Sequence variants of a nanobody against a Deinococcus metallophosphoesterase

The nanobody covers a largely nonpolar patch of its target, a Deinococcus metallophosphoesterase, where helices, strands and loops meet and a few polar and charged side chains lie among the greasy ones. The target belongs to a family of enzymes that typically use bound metal ions to cleave phosphate esters, and the sequence studied may be a single domain of it.

Target sequence: MRLAVFGDVHGNRFALEAVLEDIRQSAPDAVLNLGDSVWGAADPAGAWALQAEHAPVTVRGNTDERVAGMRPGKERMRSWLLAQLPASVPGTLAVLPTFVDTADGEVRAAHGSPRSPWEDLLLTEEGEHTRPAHFKELRERLGNFTFDSGGRVCIVGHTHHEMLAVVDGVTVVNAGPVSRQKDGLPLAR

Starting nanobody sequence: QVQLQESGGGLVQAGGSLRLSCAASGTTISSYYMGWYRQAPGKERELVAGISSYGITGYADSVKSRFTISRDNAKNTVYLQMNSLKPEDTAVYYCAAAKGQFAPPDYWGQGTQVTVSS

Backbone model:
């Protein structure tokens, strides 16, 4: 099974067009969208329409929660975005899952971490600095997604930094902004 | 032609439960994103629960943990189990089918009334 993964589109229709063309050429078995679909200045309406047309499996990002009205603050930006988007957008984003499982439970995809689109899976903030998460923190953030439960790969975005770690036999990867997962995931059978 | 037929609505006291069904005909729903919407008097129609073709579910905060959406592709039917009902849940509930989660629904049911008394 080959998975293509993108996310953190942030309303950039032009970057998304390029990514979708690359995905089309690679002919993946499935496409995942890690969220943060429209919060940006480039072309939110165009980016929304492309994501709707291609209908990927999508998880909720942290800025999707802002568009949906689930978080206080940033009201001027939110109002500007809503004026350009279909009226259905806040409700659609509000019901997106915060994580999804695919490949018979072997792959989990989330925006920040499976626990929250606002939590970094691979990074920990300490005061004004950010460091890689310790293995204890990774285990806590992964929760019930373990090697023994059938979990193999957890894919996240949010930080816009490509990273990879292995904890207790589970591979954790940050796909980076508007990127795709390379073939190499083990498939059942 | 495609038809979506809701059933299971009615009058119930606060704290009670109802199970809505949405039977589809004219197409198989196995490839569709299925949603339950509701519309209270004087309010806009809102999406409260959705389920993808792969069985991935999502819920509005106002109904999370109380409502459960499920699908039975063999019966071409979608369900909404509504527990711990509140007067605020009073609305007409509509089933809808779309090509994907971001796509506007291609098909709508006629709606079924749910009334929750205090």
């Amino acid at each position: 099974m080959r998975l293509a993964v993108f996310g953190d589109v942030h309303g950039n229709r032009f970057a998304l067009e390029a990514v979708l063309e690359d995905i089309r050429q690679s002919a993946p078995d499935a496409v995942l969208n890690l969220g943060d679909s429209v919060w940006g200045a480039a072309d939110p309406a165009g980016a929304w329409a492309l994501q709707a047309e291609h209908a990927p499996v999508t998880v909720r990002g942290n800025t999707d929660e802002r568009v949906a009205g689930m978080r206080p603050g940033k009201e001027r930006m939110r109002s500007w975005l809503l004026a350009q988007l279909p009226a259905s957008v806040p409700g659609t984003l509000a019901v997106l899952p915060t994580f999804v499982d695919t490949a018979d439970g072997e792959v989990r995809a989330a925006h920040g971490s499976p626990r929250s689109p606002w939590e970094d899976l691979l990074l920990t903030e300490e005061g004004e600095h950010t460091r890689p998460a310790h293995f204890k923190e990774l285990r806590e953030r992964l929760g019930n997604f373990t090697f023994d439960s059938g979990g193999r790969v957890c894919i996240v975005g949010h930080t816009h930094h490509e990273m990879l770690a292995v904890v207790d036999g589970v591979t954790v990867v940050n796909a980076g902004p508007v990127s795709r997962q390379k073939d190499g995931l083990p498939l059942a059978r | 032609q495609v038809q979506l037929q809701e059933s299971g609505g009615g009058l119930v006291q606060a704290g009670g439960s109802l199970r809505l069904s949405c039977a589809a005909s004219g197409t198989t729903i196995s490839s569709y994103y299925m949603g339950w919407y509701r519309q209270a008097p004087g309010k806009e129609r809102e999406l409260v629960a959705g389920i993808s073709s792969y069985g991935i579910t999502g819920y509005a905060d106002s109904v999370k943990s109380r409502f459960t959406i499920s699908r039975d592709n063999a019966k071409n039917t979608v369900y909404l189990q509504m527990n711990s009902l509140k007067p605020e849940d009073t609305a007409v509930y509509y089933c809808a089918a779309a090509k994907g989660q971001f796509a506007p629904p291609d098909y709508w049911g006629q709606g079924t009334q749910v009334t929750v008394s205090s």

Residues were numbered sequentially along each chain, so the nanobody numbers do not follow an antibody scheme. In the starting model, Phe102 of the binder's CDR3 made the broadest contact, lying against the target's Ser37, Trp48, Gln51, Ala52, Thr58, Thr92, Leu93 and Leu96. Its neighbour Gln101 rested on target Leu96. From CDR2, Tyr54 met target Val57, and Ile56 met Val57 and Val100. Framework Leu47 covered target Val95, while framework Lys64 sat near Arg60, a like charge. Structures and binding effects alike were computed, not measured, and any of them may be mistaken.

The first variant carried two CDR2 mutations, I56V and G58F. It was predicted to bind far worse, and the starting design remained the running best. Ile56 had touched target Val57 and Val100, and Gly58 had only grazed Val95. The variant gave no placement reliable enough to show new contacts. Phenylalanine is much larger than glycine and may have been hard to fit, but the pair could not show which mutation did the harm.

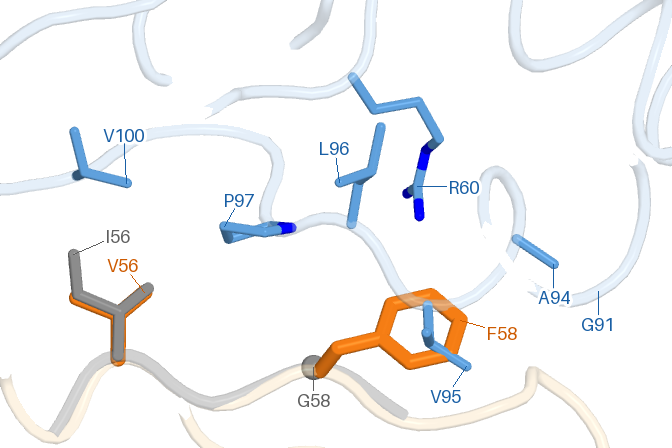
Close-up of I56V and G58F laid onto the earlier design's pose, with the old side chains gray, the new ones orange and target residues Arg60, Gly91, Ala94, Val95, Leu96, Pro97 and Val100 blue. Each close-up shows one of several predicted models, with close polar atoms joined by dashes; a bond that most other predictions lack is treated as absent in the text.

The next variant carried G58F alone. The modelled interface deteriorated greatly, so the running best was unchanged. Glycine had made only a slight contact with target Val95, and its replacement could not be placed with confidence. With Ile56 intact, the bulk of the new ring was the likelier problem, and this mutation was enough by itself for a large predicted loss.

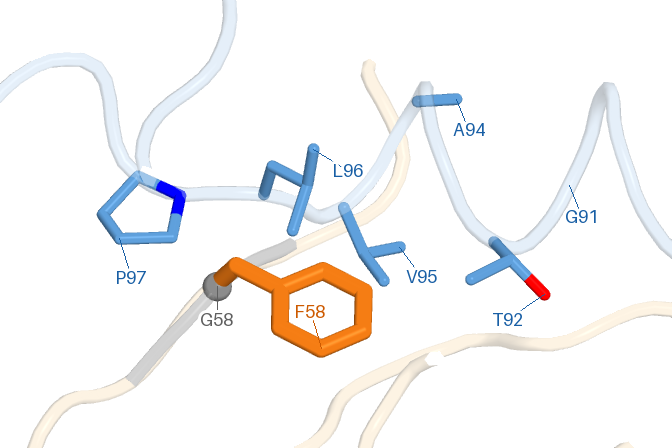
Close-up of G58F laid onto the earlier design's pose, with target residues Gly91, Thr92, Ala94, Val95, Leu96 and Pro97.

In CDR3, Q101F was tried next. It was predicted to weaken binding severely and was not kept. Gln101 had lain against target Leu96, yet the aromatic replacement yielded no dependable pose. A nonpolar ring might seem suited to a leucine, so the loss may reflect the missing polar amide or the different shape.

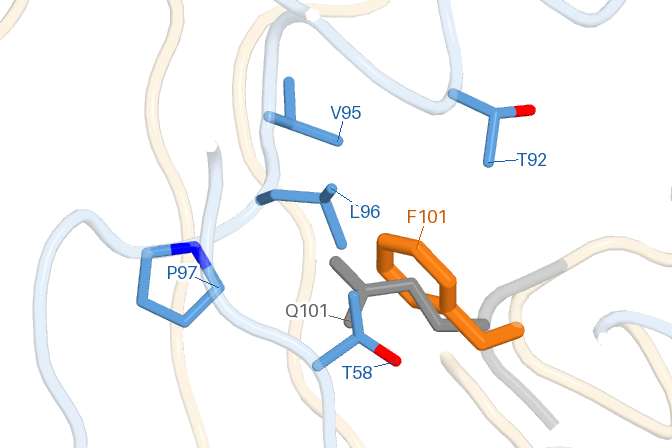
Close-up of Q101F, with target residues Thr58, Thr92, Val95, Leu96 and Pro97.

Y33D altered CDR1. This variant was predicted to bind far worse, leaving the running best in place. Tyr33 had made a marginal contact with target Val95, and no trustworthy contact could be assigned to the aspartate. A charged side chain offers little to a valine, and the mutation also removed an aromatic ring, which may explain the loss.

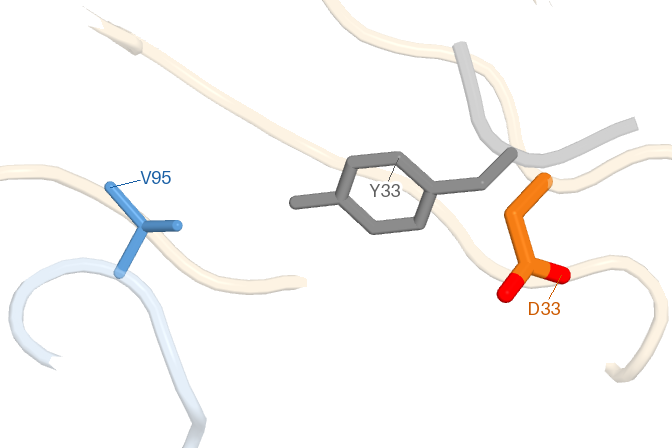
Close-up of Y33D, with target residue Val95.

A103I enlarged a small CDR3 side chain. It was predicted to destabilize the complex strongly, and the earlier design was retained. Ala103 had just reached target Ala52, whereas the model could not settle on a position for the variant. The branched isoleucine may have been too bulky for the space available in this pose.

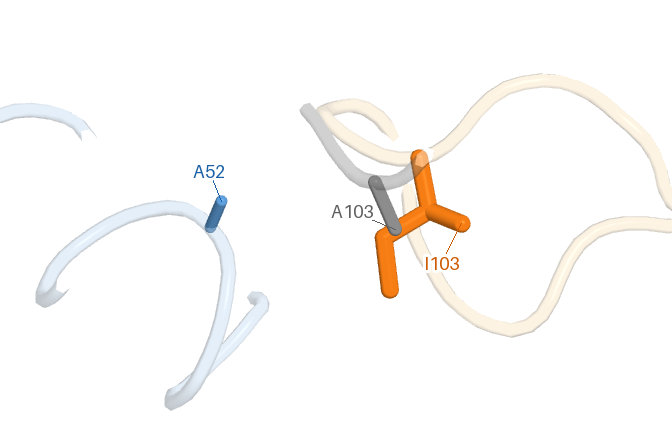
Close-up of A103I, with target residue Ala52.

Position 101 was then revisited with Q101M. Binding was again predicted to diminish by a large margin, and glutamine stayed. Its contact with target Leu96 was not replaced by any reliably modelled one. Methionine is flexible and not aromatic, so a rigid ring could not be the only difficulty; loss of the amide's polarity was a possible cause common to both replacements.

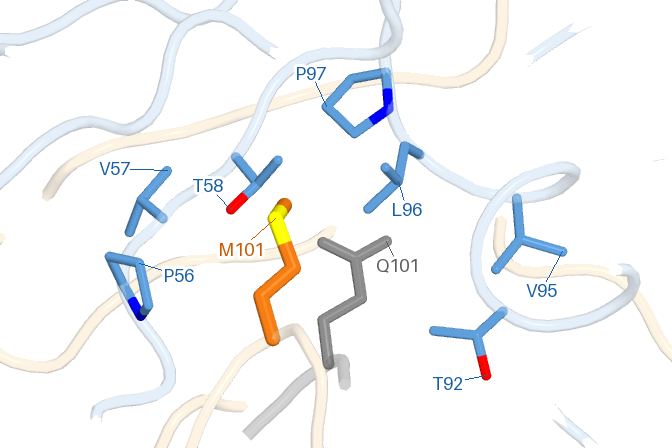
Close-up of Q101M, with target residues Pro56, Val57, Thr58, Thr92, Val95, Leu96 and Pro97.

F102Y added a single hydroxyl group to the central CDR3 ring. The modelled interface became far worse, and the mutation was not carried forward. Phe102 had spanned the target surface from Ser37 to Leu96, including Trp48 and Ala52, but the tyrosine variant had no confident placement. An extra polar group may have been poorly accommodated in these mainly nonpolar surroundings.

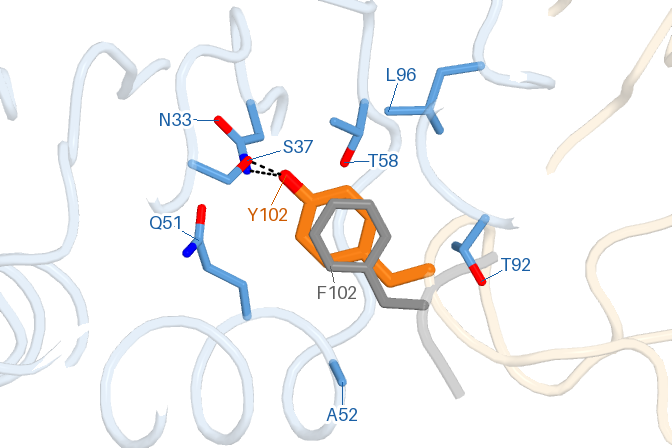
Close-up of F102Y, with target residues Asn33, Ser37, Gln51, Ala52, Thr58, Thr92 and Leu96.

Y54D exchanged an aromatic CDR2 residue for a small, charged one. It was predicted to strengthen binding, and the variant became the running best. The contact with target Val57 shrank from close packing to a slight touch, so the listed contacts do not account for the gain. Asp54 was carried into the variants that followed.

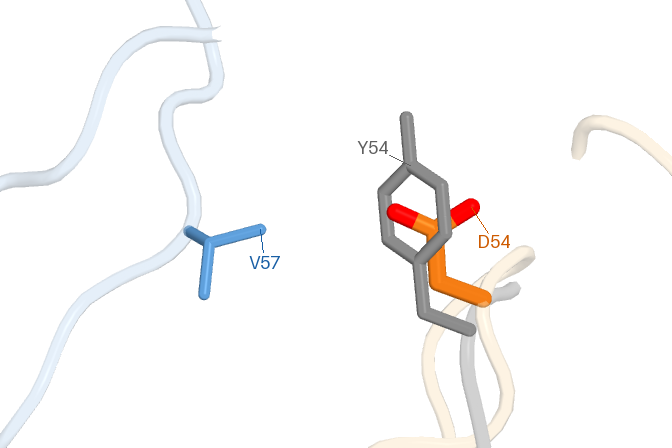
Close-up of Y54D, with target residue Val57.

I29V trimmed a CDR1 side chain. Predicted binding was about the same, and the running best kept Ile29. Neither residue held a steady contact with the target, which fits the small effect of exchanging one nonpolar side chain for a slightly shorter one.

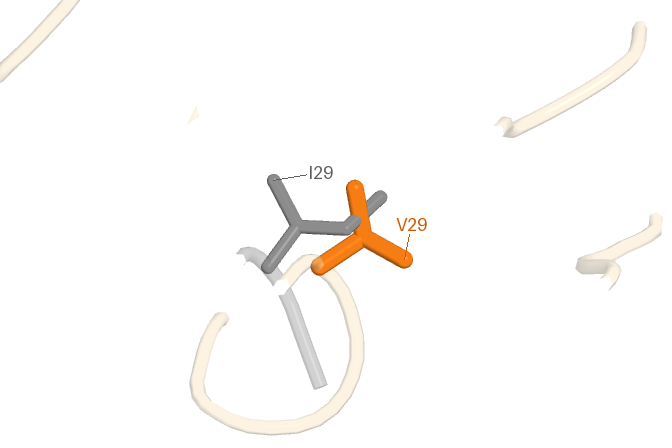
Close-up of I29V, where no target residue was close enough to be drawn.

Two CDR3 mutations, A98G and A103D, were then combined. Together they were predicted to stabilize the complex by a large margin, and both were carried forward. Position 98 touched nothing on the target before or after, and position 103 lost its slight contact with Ala52. The binder shifted, however. Ile56 gained packing on target Leu32 and Thr102, and Thr57 formed a backbone-to-backbone hydrogen bond with Asp101, while Phe102 gave up Leu93 and Leu96. The benefit may therefore have come from the new pose, and the two mutations could not be credited separately.

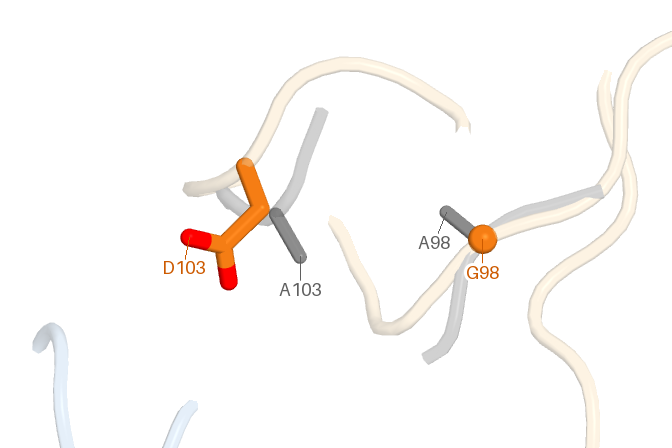
Close-up of A98G and A103D, with the old binder laid onto the new pose and no target residue close enough to be drawn.

From this new running best, D54L and Q101I were introduced together. The variant was predicted to bind far worse and was set aside. Asp54 had lightly touched target Asp29, Ala30 and Thr102. Gln101 now packed on Val57, Thr58 and Leu96, and its side chain hydrogen-bonded to the backbone of Thr58. No reliable pose emerged for the variant. Isoleucine cannot make that side-chain hydrogen bond, a plausible cause of the loss, though the contribution of D54L remained unresolved.

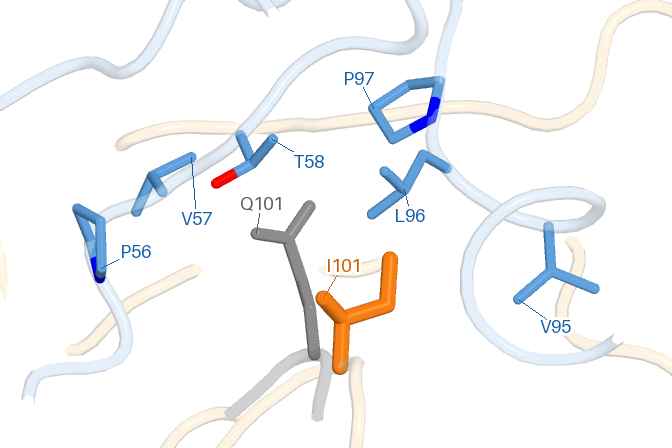
Close-up of Q101I laid onto the earlier design's pose, with target residues Pro56, Val57, Thr58, Val95, Leu96 and Pro97.

G58I in CDR2 was paired with K99V in CDR3. The pair was predicted to weaken binding greatly, so neither was kept. Gly58 had skimmed target Pro97, Phe99 and Val100, and the side chain of Lys99 had hydrogen-bonded to the backbone of Glu53. Neither replacement could be confidently placed. Valine cannot supply the lost hydrogen bond, and isoleucine adds bulk at position 58; either could have contributed.

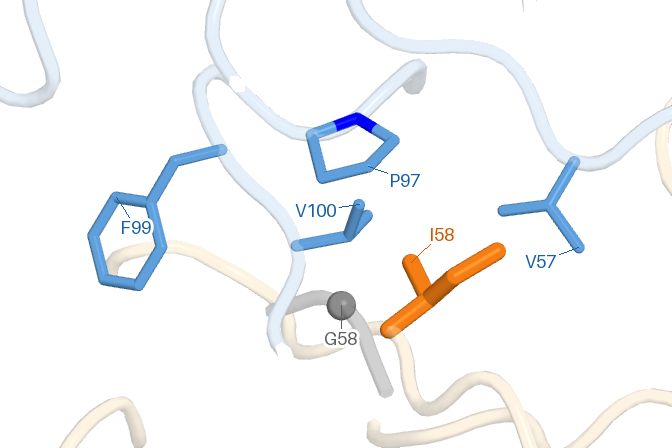
Close-up of G58I, with target residues Val57, Pro97, Phe99 and Val100.

G55K placed a long, positively charged side chain in CDR2. It was predicted to boost binding and became part of the running best. Both the glycine and the lysine only brushed target Asp101 and Thr102, so the contacts themselves barely changed. Attraction between lysine and the negatively charged Asp101 may have helped, although no salt bridge was modelled.

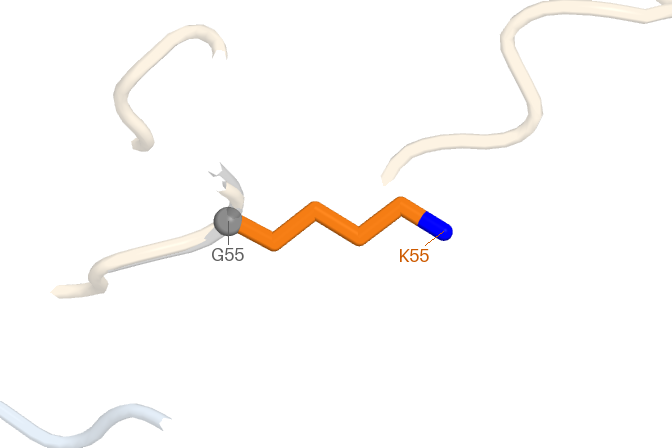
Close-up of G55K, where no target residue was close enough to be drawn.

Y59I replaced another CDR2 aromatic residue. The modelled interface was essentially unchanged in quality, and Tyr59 was retained. Tyrosine had lightly touched target Pro97 and Phe99, and isoleucine kept only the touch on Pro97. Since the original contacts were slight, losing one may have mattered little.

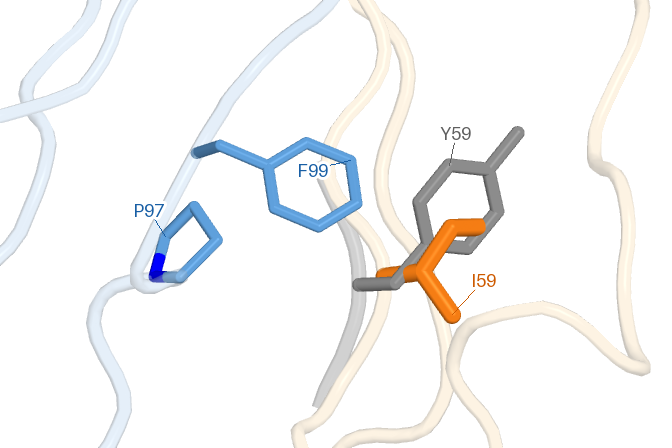
Close-up of Y59I, with target residues Pro97 and Phe99.

S52P and Y59I were also tested together, both in CDR2. This variant was predicted to bind far worse, and the running best stood. Pro52 packed on target Val57, Ile59 on Pro97 and Leu47 on Val95, while the backbone of Lys55 hydrogen-bonded to Thr102. Against these gains, Asp54 lost Ala30, Ile56 lost Leu32 and Lys64 lost its hydrogen bond to Thr98. Because Y59I alone had changed little, suspicion fell on S52P or on the combination; proline's restricted backbone may have disturbed the loop.

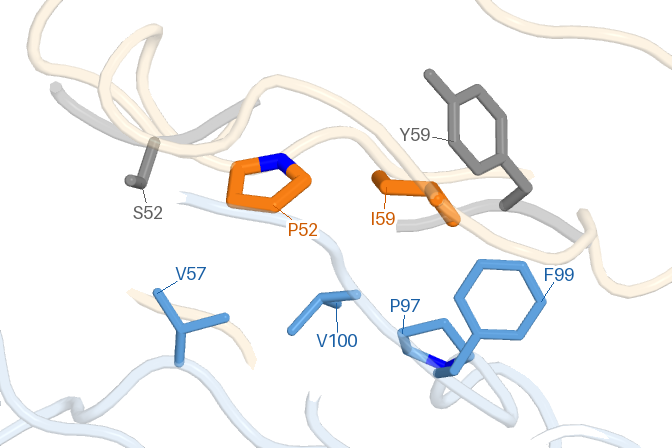
Close-up of S52P and Y59I, with target residues Val57, Pro97, Phe99 and Val100.

The overall best design was therefore the starting nanobody with Y54D, G55K, A98G and A103D, predicted to bind far better than the original.

Final nanobody sequence: QVQLQESGGGLVQAGGSLRLSCAASGTTISSYYMGWYRQAPGKERELVAGISSDKITGYADSVKSRFTISRDNAKNTVYLQMNSLKPEDTAVYYCAAGKGQFDPPDYWGQGTQVTVSS

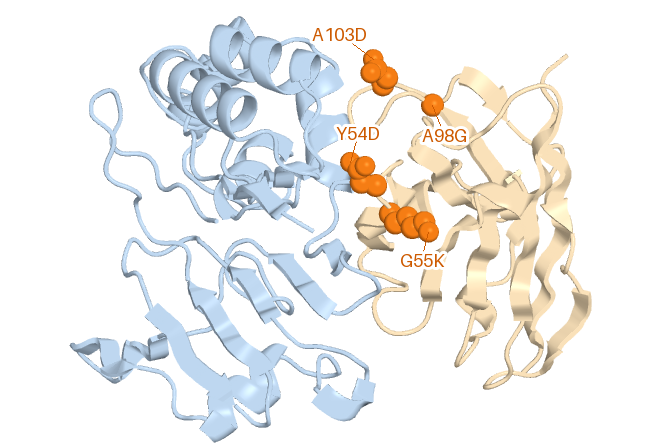
The whole final complex, with the target pale blue, the binder pale orange and the side chains that differ from the start shown as orange spheres.

For this target, the predictions favor a nonpolar core bordered by selected polar and charged groups. In the final model, Phe102 sits against the target's Trp48, Ala52, Ala55 and Thr58, and a plain aromatic ring is preferred there, since even tyrosine was predicted to be much worse. Ile56 covers Leu32, Val57, Val100 and Thr102, which suits a nonpolar side chain, although its one replacement was never tested alone. Gln101 combines packing with a hydrogen bond to the backbone of Thr58. Phenylalanine and methionine each fared badly in its place, as did isoleucine alongside D54L, so a polar amide appears preferable to a purely greasy group.

Around this core, framework Asp61 forms a salt bridge with target Arg60, and Lys64 hydrogen-bonds to Thr98 and packs on Phe99; both seem worth preserving, though neither was varied. Aspartate is favored over tyrosine at position 54, and lysine over glycine at 55, near the target's Asp101. Position 58 is best left as glycine: phenylalanine alone was harmful, and isoleucine failed in company with K99V. Tyrosine is preferred to aspartate at 33, and proline at 52 looks risky, though it was tried only with Y59I. At 103, isoleucine was unfavorable in the original pose, whereas aspartate belonged to a favorable pair with A98G whose separate effects remain unknown. Positions 29 and 59 appear tolerant of the modest changes tried, making them less promising places to seek a large gain.